User: What is the target, and where does the binder meet it?

Target sequence: MQYLLLIYRNEADLAHANPEERKKISAEYGAYTQSIIQSGHFKAGDGLQPTSTATTVRVRDGKMLTTDGPFAETREQLAGYYLVDAKDLDTALGLAARIPGAKTGSIEVRPVMIYDN

Starting nanobody sequence: AVQLQASGGGFVQPGGSLRLSCAASGFTVSDYFMNWFRQAPGKEREFVSEISGGEGVTYYADSVKGRFTISRDNSKNTVYLQMNSLRAEDTATYYCAKEKDNSIMGPIEYYWGQGTQVTVSS

Backbone model:
Amino acid sequence: MQYLLLIYRNEADLAHANPEERKKISAEYGAYTQSIIQSGHFKAGDGLQPTSTATTVRVRDGKMLTTDGPFAETREQLAGYYLVDAKDLDTALGLAARIPGAKTGSIEVRPVMIYDN
Amino acid sequence: AVQLQASGGGFVQPGGSLRLSCAASGFTVSDYFMNWFRQAPGKEREFVSEISGGEGVTYYADSVKGRFTISRDNSKNTVYLQMNSLRAEDTATYYCAKEKDNSIMGPIEYYWGQGTQVTVSS
């Protein structure tokens, strides 16, 4: 069963981390990613660029409408994701809890739709 | 394409001042961490100063704290390093750098500008 682990954090808090701290957190993400690859849970994952680079697209009456930024202002912003293969929700929650960002932000665990195949 | 053009280096006596400029193109400087590094002959490149995207939070290496000020002008897409009370040990090639992205889910990597030489000698 696949789960999407959505990593949310306050972008302003990143600005207050000193460069040495940011390198340490980057290394923790590298180690985490390698550990879930080795355990066979990893399917995909990546970090996202700042919300200032986002564009929101809507289609209304056949017309494409675009606005700069994410569609909502929030306290924590989507910063990255993992797609994992886990046997159940408890396993997925355990994987999410080990994400470095879980300590300072939030990890949303969302089951991916099951397809008949 | 990301481009960084550093300028403003030169020869200066101890106690003097210089202002370095880093004109950027291909991205918006206020979206990213922007850095100054320096490298003296025979030494490794070392961190000097950083300014964050957004609010513009600044950090300095201990060796330059209180003497150097990083800033930016968003209308000119340019980052500055004001260097005051210069010392002989500040002699180095100074590099402007852009963090490749603001994500910490992978290694921190940089786009580098060409260096500008700063020489502090009496």

Model: The target is a bacterial YCII-related domain-containing protein, possibly just one domain of it. The site combines a largely helical stretch from E11 to Y29, strand residues I7, R9, G47, A79 and G80, and a loop from L48 to P50. All structures and binding effects here are model predictions, so experiments might show something different. Numbering runs sequentially along each chain, without an antibody scheme.

User: Evaluate the effect of Y59->H, in the binder's CDR2, on affinity.

Model: Predicted affinity increases. The starting nanobody has no reliable placement on the target, whereas this one settles with H59 against the target's N18 and P19. With no earlier pose to compare, the contacts cannot say why histidine helps. This becomes the working design.

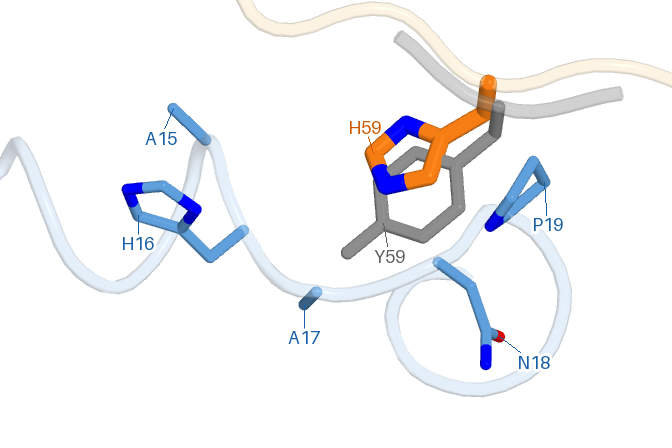
Y59->H beside target H16, N18 and P19, with the old side chain gray, the new one orange and target residues blue. Only one of the repeated predictions is pictured each time, with dashes for its possible hydrogen bonds; the description keeps to bonds found in a majority of the models.

User: Rate S103->Q, in CDR3, as a change to binding.

Model: Most likely neutral, by prediction. Serine rests on target G47, while the longer glutamine hydrogen bonds to the backbone of target L48. Binder E55 gains a hydrogen bond to target H16, but binder I108 leaves target S26, so gains and losses may cancel. The change is not kept.

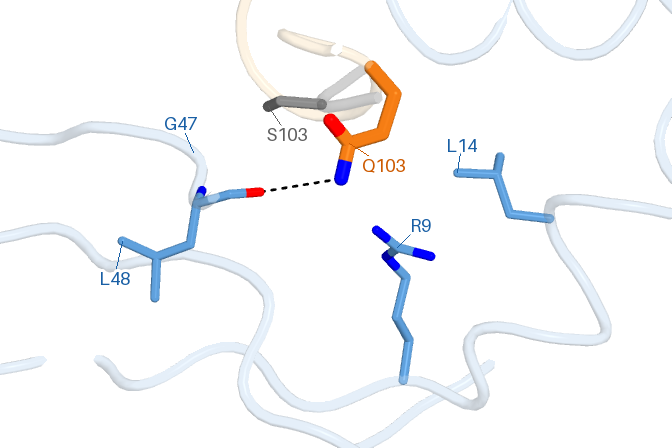
S103->Q near target R9, L14, G47 and L48.

User: Is it true that M105->I, in CDR3, would leave binding unaffected?

Model: No, binding is predicted to drop. Methionine lies against target I7, Y29, D46, G47, G80 and Y82, and with isoleucine the binder has no dependable pose. A branched side chain may be harder to accommodate in the loop as it stands, so M105 stays.

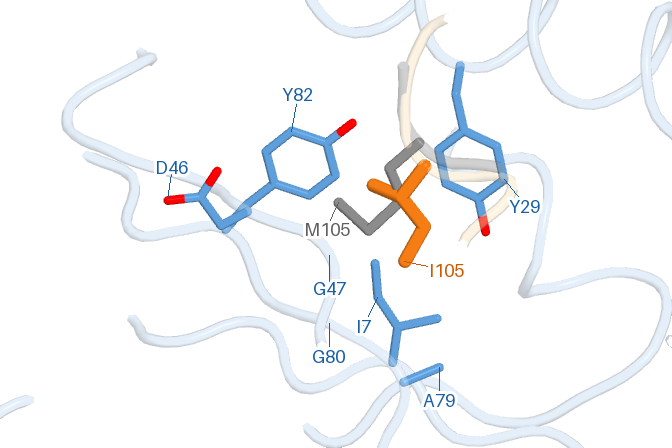
M105->I among target I7, Y29, G47 and Y82.

User: Would V57->T, in CDR2, bind any differently from the working design?

Model: Yes, more weakly in the model. Valine touches target A15 and H16. Threonine swaps a methyl for a hydroxyl, and the binder's placement becomes uncertain. Extra polarity may be costly in these particular surroundings, and the change is dropped.

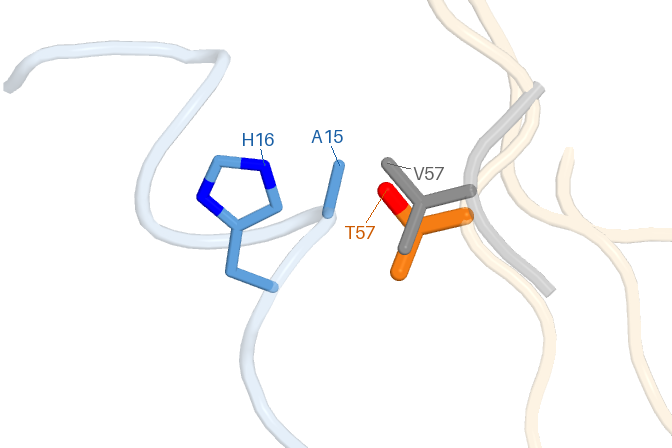
V57->T beside target A15 and H16.

User: Real talk, is Y32->T in CDR1 good or bad news?

Model: Bad news: predicted binding suffers. Tyrosine both leans on target Q49 and hydrogen bonds to it, while the threonine variant finds no convincing pose. Losing the large ring is a plausible cause. The working design keeps Y32.

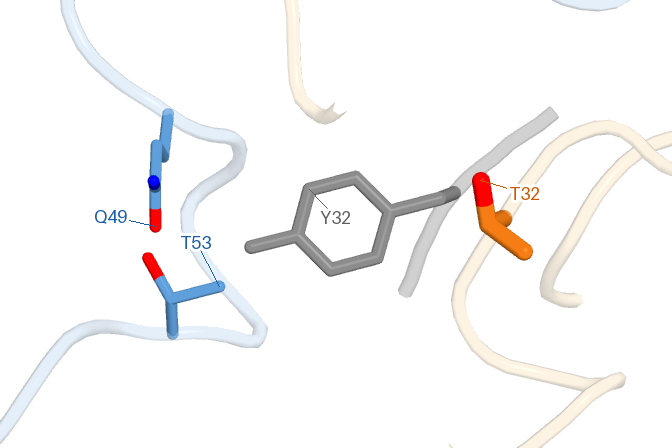
Y32->T near target Q49 and T53.

User: Do F33->Y in CDR1, with V57->I and H59->Y in CDR2, alter recognition of the target?

Model: Yes, predicted recognition is compromised. Beforehand, F33 contacts target L14 and R22, V57 meets target A15 and H16, and H59 meets target N18 and P19. Afterward the binder cannot be placed reliably. No single change can be blamed, and none is kept.

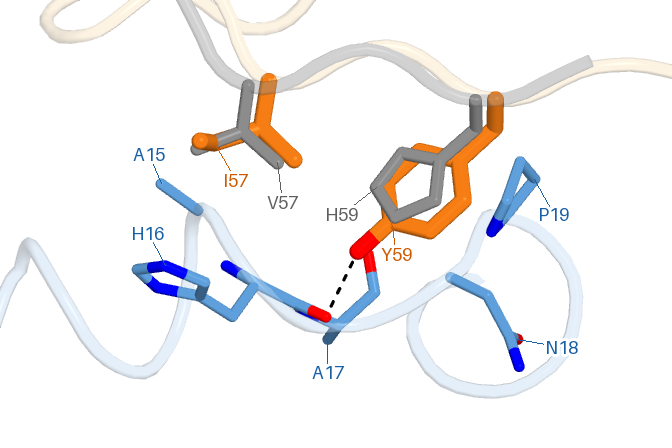
H59->Y and V57->I along target A15 to P19.

User: Evaluate the effect of Y32->D on affinity.

Model: Computed affinity decreases. Aspartate makes no lasting contact where tyrosine holds target Q49. Neighboring binder D31 also loses its hydrogen bond to target S52 and its contact with target T53, and binder I108 comes off target S26. Like threonine, this suggests that a small polar residue replaces the ring poorly. The change is dropped.

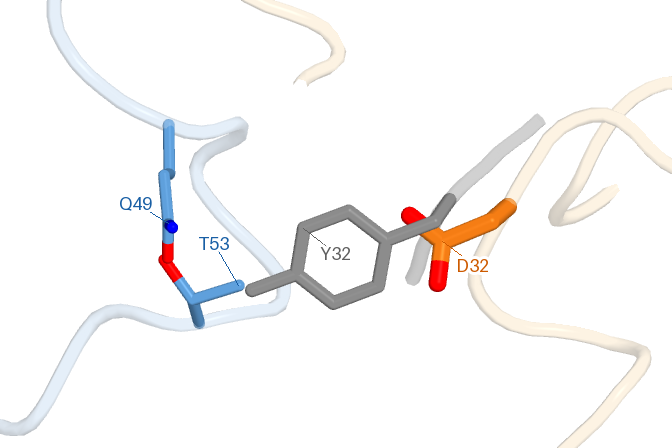
Y32->D near target Q49 and T53.

User: Rate G106->L together with I108->D, both in CDR3.

Model: Most likely harmful, by prediction. The G106 backbone hydrogen bonds to target S26, and I108 lies across target R22, K23 and S26. The variant has no settled pose. Leucine may crowd the loop, or aspartate may sacrifice useful nonpolar contact despite the positive charges nearby; the trial cannot separate these. Neither is kept.

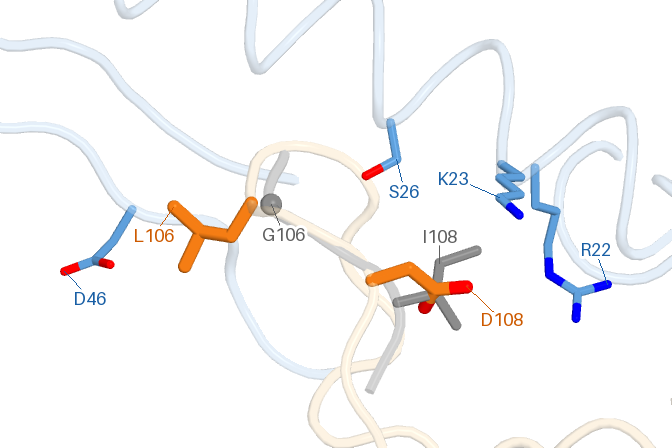
I108->D and G106->L near target R22, K23, S26 and D46.

User: Is it true that D101->S, in CDR3, would leave binding unaffected?

Model: Yes, predicted binding is essentially unaffected. Aspartate only grazes target Q49 and serine has no steady partner, so there seems little to lose, although binder I108 slips off target S26. The working design keeps D101.

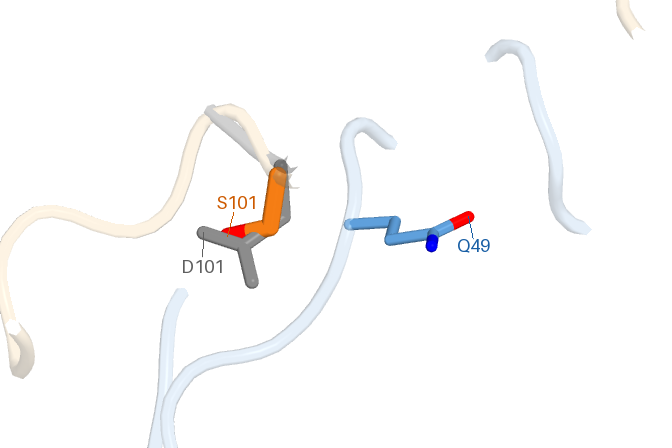
D101->S beside target Q49.

User: Would G53->W in CDR2, with S103->Q and I104->D in CDR3, bind any differently?

Model: Yes, more strongly in the model. Glycine has no steady contact, whereas W53 reaches target E11, A15 and P50. Q103 trades serine's contact with target G47 for a light touch on L14 and L48. I104 lies against target L14, I25, S26 and Y29; D104 forms a salt bridge with target R9, contacts L14, R22 and I25, and makes a hydrogen bond between its backbone and that of S26.

Binder M105 also gains target A79, while binder D31 loses target S52 and T53, and binder Y32 loses its hydrogen bond to target Q49. The added aromatic surface and charge pairing plausibly outweigh these losses, though neither is tested alone. All three changes enter the working design.

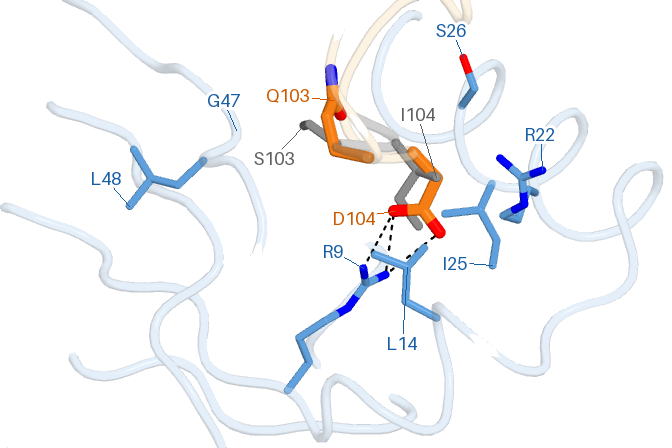
I104->D and S103->Q among target R9, L14, R22, I25 and L48.

User: Real talk, is H59->Y good or bad news at this point?

Model: It's neutral news for predicted binding. Both rings hydrogen bond to the backbone of target H16 and rest on N18 and P19, with tyrosine adding A17. Binder S52 exchanges packing on target A15 for a hydrogen bond to its backbone, while binder F33 and W53 lose target A15 and E11, respectively. The rings appear to do much the same job here, and H59 stays.

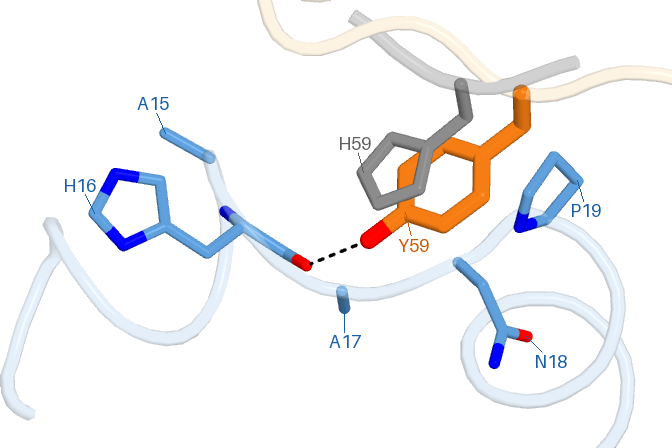
H59->Y along target A15 to P19.

User: Do V57->T and M105->I together alter recognition?

Model: Yes, predicted recognition improves, although each hurts alone in the earlier working design. T57 touches target H16 just as valine does, and I105 keeps methionine's target partners I7, Y29, G47 and A79. Binder S52, F33 and W53 shift their contacts as in the preceding neutral trial, so the contacts do not explain the gain. The changes at binder positions 53, 103 and 104 may have altered what fits, or the pair may depend on each other. Both are carried forward.

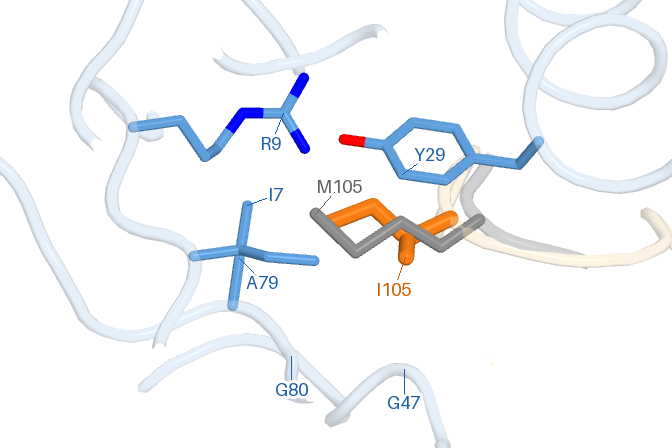
M105->I among target I7, Y29, G47 and A79.

User: Evaluate the effect of Y32->F on affinity.

Model: Predicted affinity increases. By now tyrosine has no lasting target contact, and neither does phenylalanine, so the interface offers no direct explanation. The ring may help shape CDR1 without needing its hydroxyl, an inference that also fits the threonine and aspartate results. F32 joins the working design.

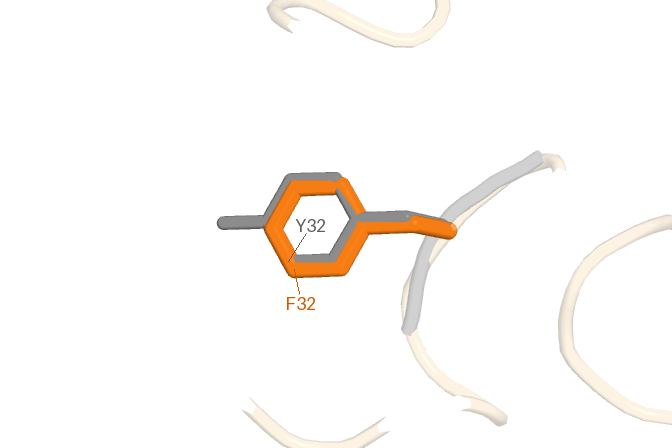
Y32->F, with no target residue close enough to be drawn.

User: Rate F33->W, next door in CDR1.

Model: Most likely very harmful, by prediction. Phenylalanine sits against target R22, and with tryptophan the binder loses any reliable placement. The larger double ring probably does not fit the available space. F33 stays.

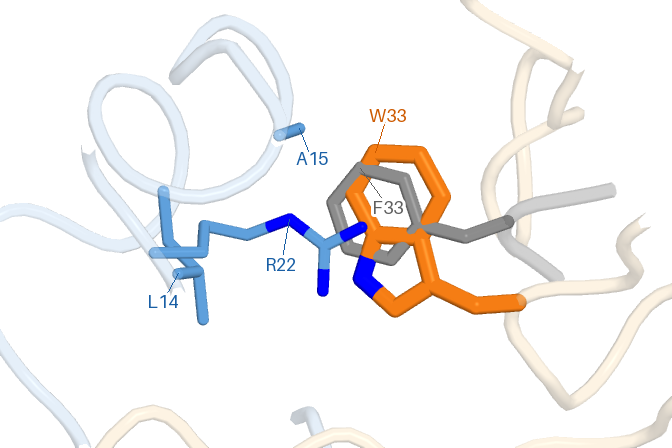
F33->W near target L14, A15 and R22.

User: Is it true that F33->W with I108->T would leave binding unaffected?

Model: No, predicted binding drops sharply. F33 and I108 both contact target R22, with I108 also covering K23 and S26, and the variant has no trustworthy pose. Since tryptophan alone causes a large drop, the effect of threonine cannot be judged. Both are discarded.

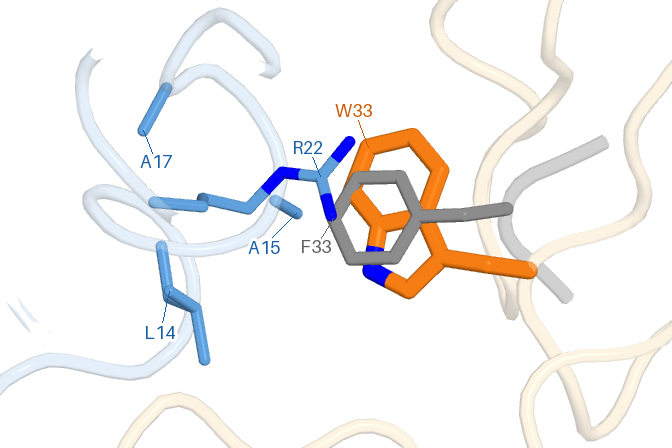
F33->W near target L14, A15, A17 and R22.

User: Would E55->S in CDR2, with Q103->Y and I108->Y in CDR3, bind any differently?

Model: Yes, far more weakly in the model. Position 55 only brushes target H16 either way. In the working design Q103 now hydrogen bonds to target R9 and the L48 backbone, whereas Y103 merely skims target L14, R22 and S26. Y108 keeps target K23 and bonds to S26 through its own backbone, but loses isoleucine's packing against R22 and S26.

Binder D101 also loses target Q49, and binder D104 loses target R22. New contacts from binder D31 to target S52 and T53, and from binder F32 to target Q49, do not compensate. Disruption of CDR3's polar contacts is a likely cause, but no change is isolated and none is kept.

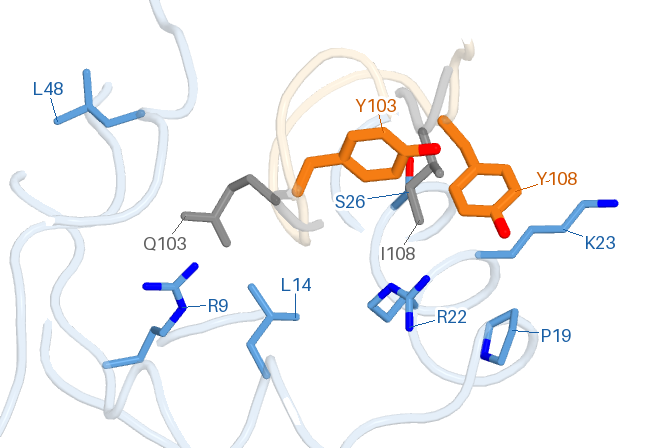
I108->Y and Q103->Y among target R9, R22, K23, S26 and L48.

User: Real talk, is H59->Y good or bad news in the current working design?

Model: Neutral news again, as predicted binding holds about level. Tyrosine preserves the hydrogen bond to the backbone of target H16 and the contacts with N18 and P19. Its extra packing against H16 and A17 brings no evident benefit, so histidine stays.

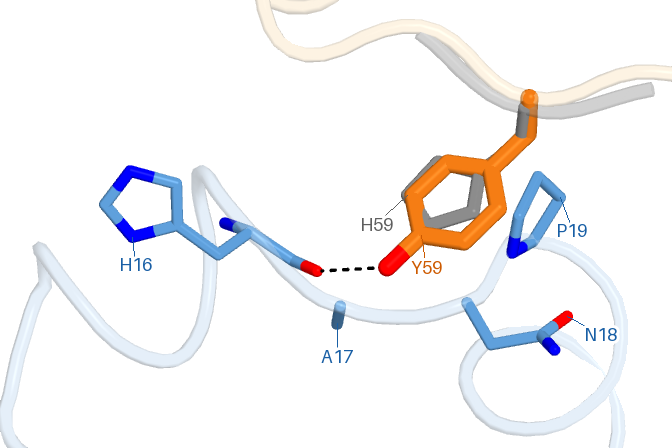
H59->Y beside target H16, A17, N18 and P19.

User: Does G106->F, in CDR3, alter recognition?

Model: Yes, predicted recognition is severely compromised. Glycine's backbone hydrogen bond to target S26 gives way to ring contacts with target Y29, G45, D46, G47 and Y82. Binder N35 gains a hydrogen bond to target K23, and binder F47 meets target E20 and K23. However, binder Q103 loses its bonds to target R9 and L48, and binder H59 loses target N18. The bulky ring seems to push the binder into a less favorable position, so G106 stays.

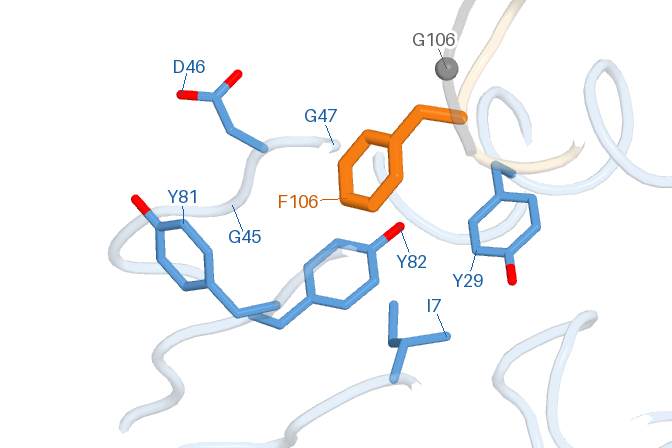
G106->F among target Y29, G45, D46, G47 and Y82.

User: Which design comes out best overall?

Model: The one carrying Y32->F, G53->W, V57->T, Y59->H, S103->Q, I104->D and M105->I. It is predicted to bind far better than the start, and its interface is modelled with confidence.

Final sequence: AVQLQASGGGFVQPGGSLRLSCAASGFTVSDFFMNWFRQAPGKEREFVSEISWGEGTTHYADSVKGRFTISRDNSKNTVYLQMNSLRAEDTATYYCAKEKDNQDIGPIEYYWGQGTQVTVSS

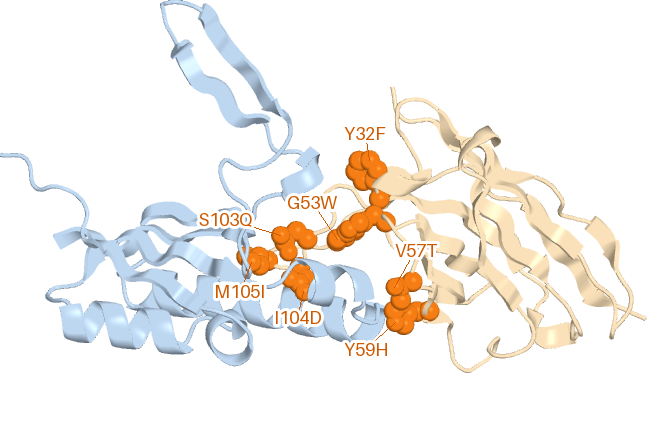
The whole final complex, with the target pale blue, the binder pale orange and side chains that differ from the start as orange spheres.

User: What does this target want from a binder?

Model: The predictions favor a CDR3 that combines polar anchors with nonpolar packing. Binder Q103 and D104 engage target R9 through a hydrogen bond and a salt bridge, while binder D101 and N102 meet target Q49 and P50. A hydrophobic side chain at binder 105 sits against target I7, Y29, G47 and A79. Glycine at 106 offers its backbone to target S26, and isoleucine at 108 covers target R22, K23 and S26.

Target R22 also takes salt bridges from binder E50 and E99, with the phenyl ring of binder F33 alongside. In CDR2, the favored design lays W53 over target L14, A15 and P50, sets T57 against target H16, and accepts histidine or tyrosine at 59 once the rest is in place. At binder 32, phenylalanine is favored even without direct contact.

The predictions argue against tryptophan at 33, bulk at 106 and small polar residues at 32. Replacing I108, or putting tyrosine at 103, is suspect, though tested only alongside other changes. Preferences at 57 and 105 depend on context: threonine and isoleucine are favored as a pair, with W53, Q103 and D104 already present.